The surface that this nanobody covers on TsaE, a tRNA threonylcarbamoyladenosine biosynthesis protein from Pseudomonadota, spans strands, loops and a helical stretch, and mixes hydrophobic side chains with acidic ones. All structures and binding outcomes here are computational estimates, and none has been measured.

Target sequence: MIVESTPDPVVVQAIVWQTEADTRAFARRLAAHPALRNAFIELHGELGAGKTTFVRHLLHALGVHGRIKSPTYAVVEPHEVADLHIWHFDFYRFDDPREWEDAGFRDIFASPGLKLAEWPEKATQYIPRADLAIKIEAMLDESRQVSLSAQTPLGRELLA

Starting nanobody: EVQLVESGGGVVQPGGSLRLSCAASGSTISTALMAWYRQAPGKQRELVALITDSGNTYSADSVKGRFTISRVNAKDTVYLQMNSLRPEDTALYYCYMLKLIDGRLRSYWGQGTLVTVSS

Predicted complex (target, then binder):
């Protein structure tokens, strides 16, 4: 019997967030999906594109309270809601591979829970393949052009 | 020169408590991620607890509810309060600091303090 090996298909969608309310609505839809609780999401975009705004809406929808800011200095910020571990990374200042191993980030990514990474391109060689990659581009009219790339079965489930 | 010095380890009966301290010198901890790791005989080093510069914390499931990480930035010191100790908590406990220095992230490790839990 010959078993055919099929590569994981990548599903790409383009959407527009006209206002922050659209960002919030998208975040709330993702938060309602059970598969999110063990997903890895990459966030791409320039400074001010809306990565942290999206994360804030997502974390608030999951029940995290209070101020949410990107962990630029500590690289990672943990959150926990009802036994869900959430790890918010910001790799903007990341530049040395030894910090990856020393800080235990590999073990965090292997553990159960939601992982959110801003500036994932700064750690491309080390981070695992994301389930969903979200690219946000701010437009002159303050809307956001958003590209969603589902790279795993779990990521495709999140977009379904 | 940045140094992390752990103290507070020792031998304790099951159910007992210990408080580990880690004092940083040559650097402040106010903007750093601080953590405790442990390595038991024959096992890989594992994250026990961490605390960010914003004060958010994480504890591994194996120690949740029993161990509490805290920091006192004015003393450049991080603590691990260990309650309801069990024999499986026996390990060498390491302090860890991740800090941005001159635009680059740097990792620092202490030499470790031994905790032995035995009846």

Numbering is sequential along each chain rather than by an antibody scheme. Every replacement is in the binder, and each variant is compared with its parent, the best design so far.

R104K, in CDR3, appears neutral for predicted binding, and the parent stays. The arginine forms a salt bridge with target D95, which the lysine only grazes, suggesting that this ion pair contributes little.

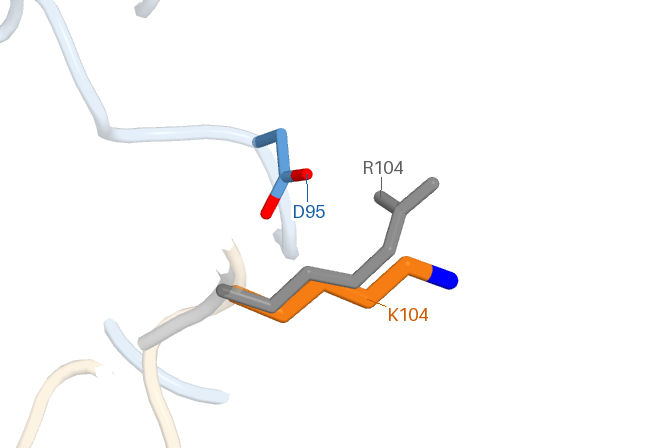
R104K near target D95, with the old side chain gray, the new one orange and target residues blue. Here and below, any dashes link polar atoms that lie close in one sampled model; the text follows the consensus of the predictions, so the two can differ.

T52S/L105Y has the predicted advantage and becomes the parent. In CDR2, S52 keeps the threonine's hydrogen bond to target E77 with less bulk. In CDR3, Y105 retains the leucine's contacts with target V75 and F94, adds Y73 and R93, and hydrogen-bonds to the backbone of T72 and Y73. A ring with a polar tip plausibly suits these loops, although this comparison cannot divide the credit.

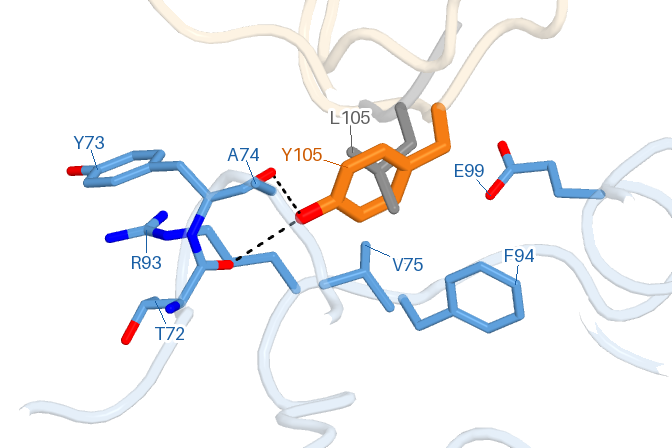
L105Y among target T72, Y73, V75, R93 and F94.

Predicted affinity after S30I/T57H stands above the parent's, and both replacements are carried forward. CDR1 position 30 has no persistent target contact, and CDR2 position 57 only brushes target P78, before or after. Binder L50 gains contact with target V76, but the contacts offer no clear explanation.

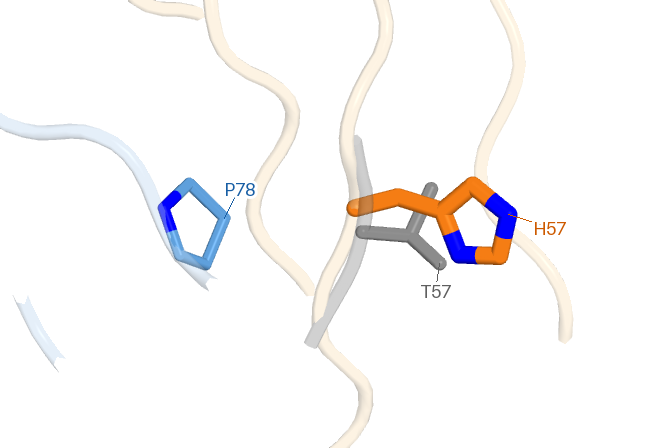
T57H beside target P78.

S52T seems to weaken modelled binding and is dropped. Threonine still hydrogen-bonds to target E77 and adds contact with A74, but binder L33 and L50 both lose target V76, and L33 also loses F105. The extra methyl group may keep these leucines from settling. This reversal isolates a preference for serine.

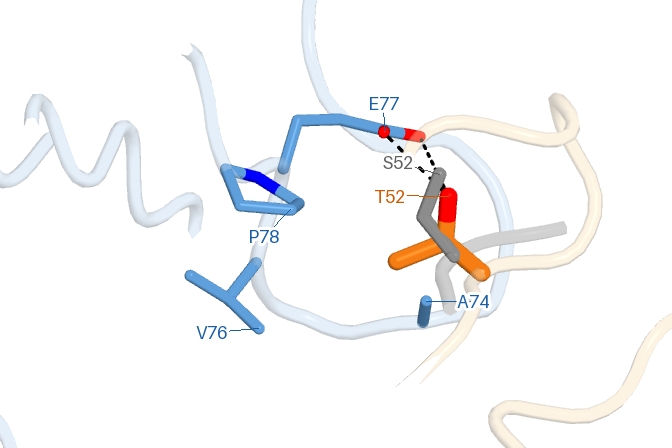
S52T with target A74, V76, E77 and P78.

For S107H, in CDR3, the prediction favors the parent. Serine hydrogen-bonds to target E99 through both backbone and side chain, whereas histidine rests against E99, D102 and A103 without those bonds. In this pose, the added contact apparently fails to repay their loss.

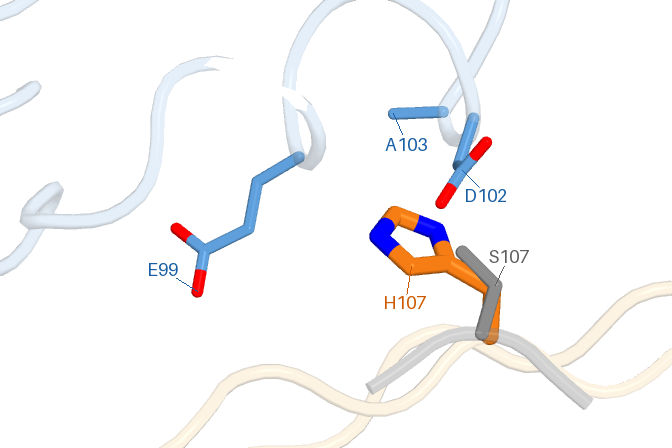
S107H with target E99, D102 and A103.

Expected affinity after S52Y/Y105D falls far below the parent's. The variant has no reliable pose, so its contacts cannot be read. Tyrosine may crowd the serine's place at target E77, while aspartate removes the ring that lay against target Y73, V75 and F94 and puts negative charge near E99. Either could be responsible.

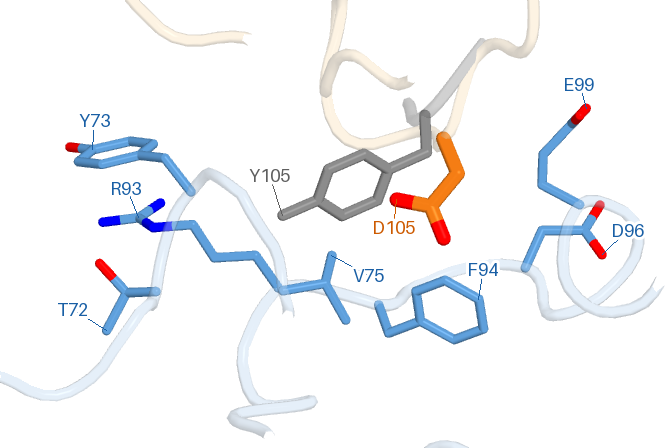
Y105D laid onto the parent's pose, near target Y73, V75, R93, F94 and E99.

L33E, in CDR1, is predicted to hurt binding severely. Leucine sits against target V76 and F105. Glutamate touches A74 and V76 but loses F105 and brings its charge close to target E77. A carboxylate is probably costly both on this hydrophobic patch and beside another acid.

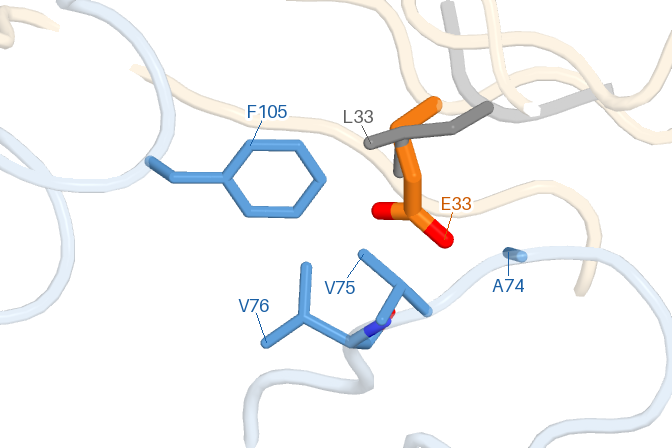
L33E with target A74, V75, V76 and F105.

Against Y58M, in CDR2, the parent keeps the computed advantage. Both side chains contact target P78, H85 and W87, so no lost partner accounts for the result. A flat, rigid ring may fit these cyclic side chains better than flexible methionine does.

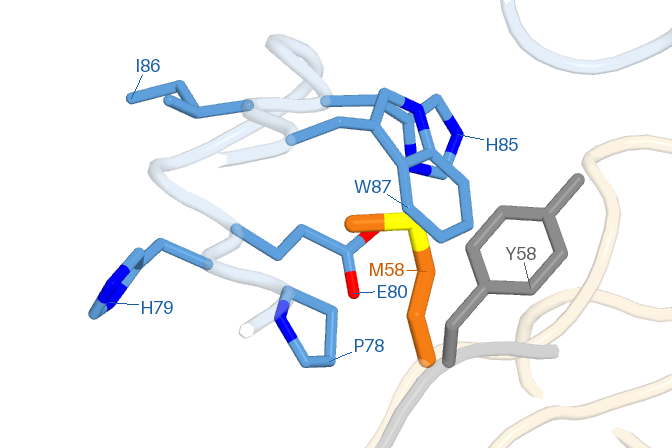
Y58M against target P78, H85 and W87.

Modelled affinity after S52T/S54G lies below the parent's. Glycine gives up the hydrogen bond from binder S54 to target E77, and binder L33 and L50 again lose target V76. Because S52T is unfavorable alone, the glycine's share is uncertain.

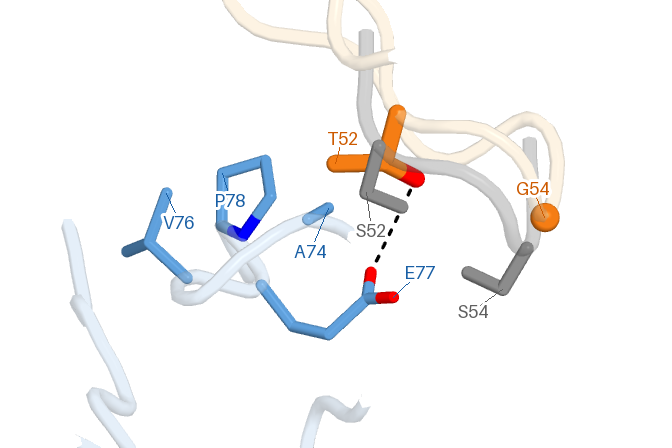
S52T/S54G near target A74, V76, E77 and P78.

S107Y seems to reduce predicted binding and is set aside. Tyrosine hydrogen-bonds to target D102 but forfeits the serine's bonds to E99, while binder L33 and L50 lose hydrophobic contacts. As with histidine on this parent, leaving those E99 bonds unreplaced may be the cost.

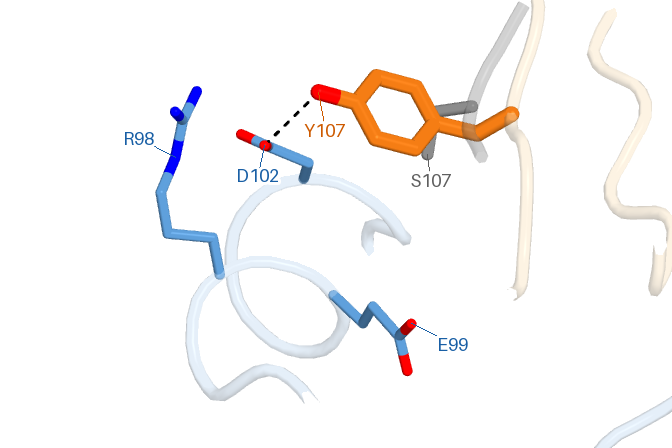
S107Y with target R98, E99 and D102.

A32L, in CDR1, comes out ahead in the prediction and becomes the parent. Alanine scarcely reaches target A74, whereas leucine lies against both Y73 and A74, probably burying more nonpolar surface. The interface also shifts: framework Y37 moves its hydrogen bond from the backbone of target A103 to that of G104, and binder S107 now bonds to the backbone of target D102 instead of to E99.

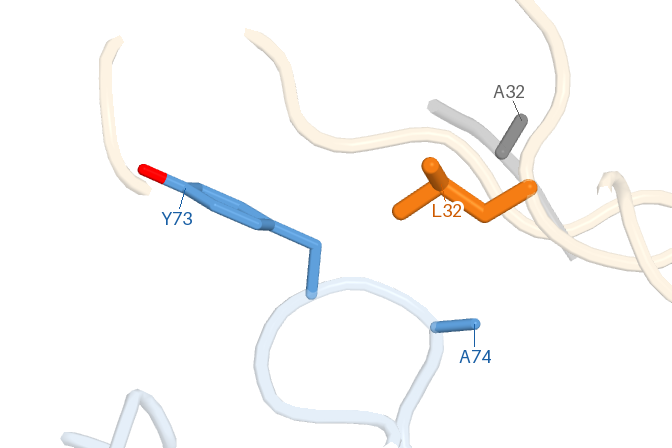
A32L beside target Y73 and A74.

Computed affinity after L32E/S107R stands far below the parent's. Glutamate loses the leucine's hold on target Y73 and A74. Arginine forms a salt bridge with target D102 in place of the serine's backbone bond, while framework R45 loses its bridge to target D107. The new ion pair does not rescue the variant, and the two effects cannot be separated.

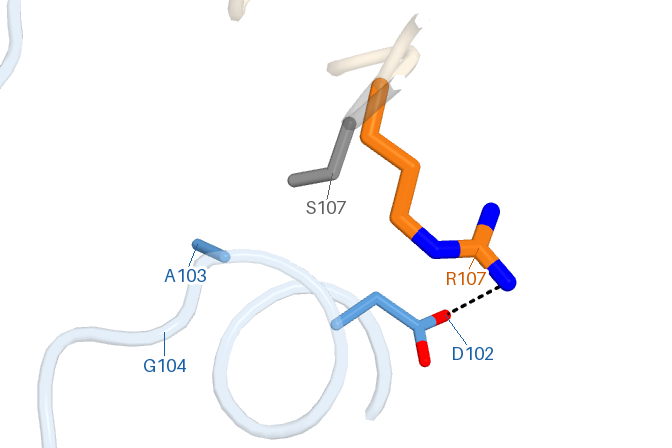
S107R with target D102, A103 and G104.

S107H, now on the parent carrying L32, seems to help predicted binding and is kept. Histidine exchanges the serine's contact with target D102 for a hydrogen bond to the E99 backbone and packing against E99 and W100. Binder Y37 returns to target A103, and binder L50 gains target F105. Only A32L distinguishes this from the earlier histidine variant, so the shifted interface probably explains the reversal: serine has no E99 bonds left to lose, and histidine supplies one.

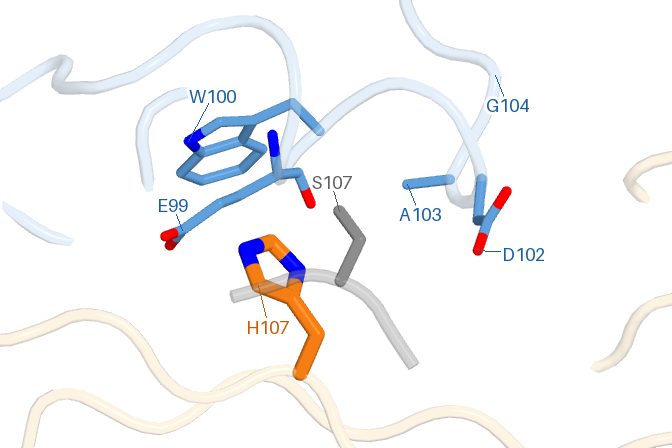
S107H with target E99, W100, D102 and A103.

For S54K, in CDR2, the predicted advantage lies heavily with the parent. Serine hydrogen-bonds to target E77, whereas lysine merely touches it and forms no salt bridge despite the opposite charge. Binder L50, Y96 and W109 also lose contacts. A short, well-placed hydroxyl appears to matter more here than charge.

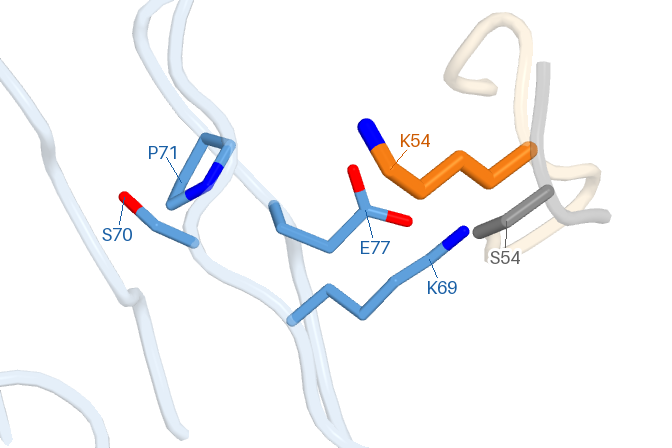
S54K with target K69, S70, P71 and E77.

Predicted affinity after L32M/S52W drops far below the parent's, and no dependable pose emerges. Methionine replaces the leucine at target Y73 and A74, and tryptophan replaces the serine bonded to E77. Crowding at position 52 would fit the threonine and tyrosine results, but neither replacement is isolated.

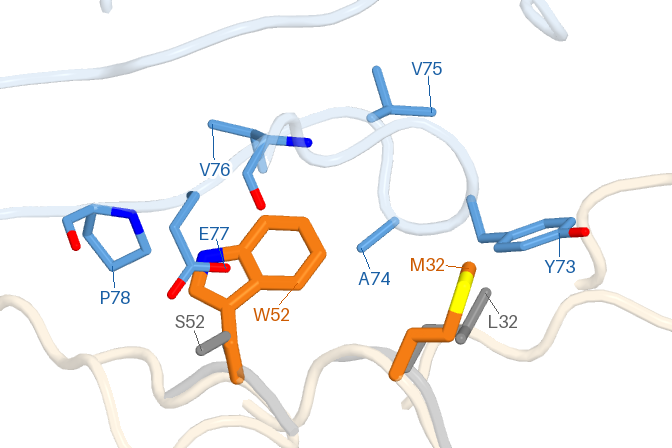
L32M/S52W laid onto the parent's pose, near target Y73, A74, V76 and E77.

The best design overall carries S30I/A32L/T52S/T57H/L105Y/S107H. It has a confidently modelled interface and is predicted to bind far better than the starting nanobody.

Final sequence: EVQLVESGGGVVQPGGSLRLSCAASGSTIITLLMAWYRQAPGKQRELVALISDSGNHYSADSVKGRFTISRVNAKDTVYLQMNSLRPEDTALYYCYMLKLIDGRYRHYWGQGTLVTVSS

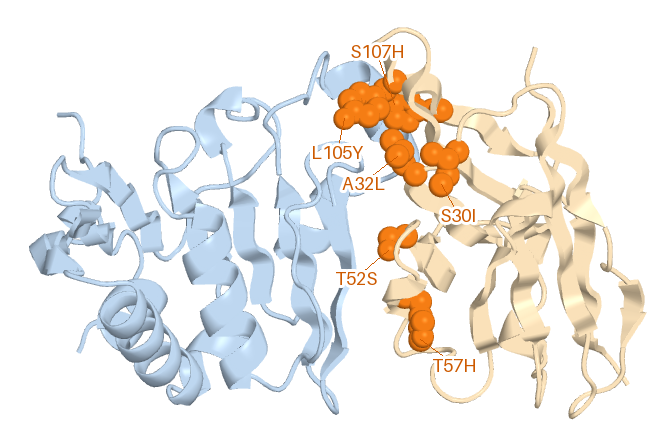
The final complex, with the target pale blue, the binder pale orange and side chains that differ from the start as orange spheres.

On this target, the predictions favor leucines at binder positions 32 and 33 to cover target Y73, A74, V76 and F105, and serines at binder 52 and 54 to hydrogen-bond with target E77. They favor tyrosine at binder 58 against target P78, H85 and W87 and, though it is never introduced alone, tyrosine at binder 105 against target Y73, V75 and R93. Histidine at binder 107 suits target E99 and W100, but only once binder L32 is present. The predictions disfavor bulk at binder 52, lysine at 54 and an acid at 33, and, less certainly, acids at 32 and 105. Throughout, close packing and well-placed hydrogen bonds appear more useful than simply adding positive charge opposite the target's acids.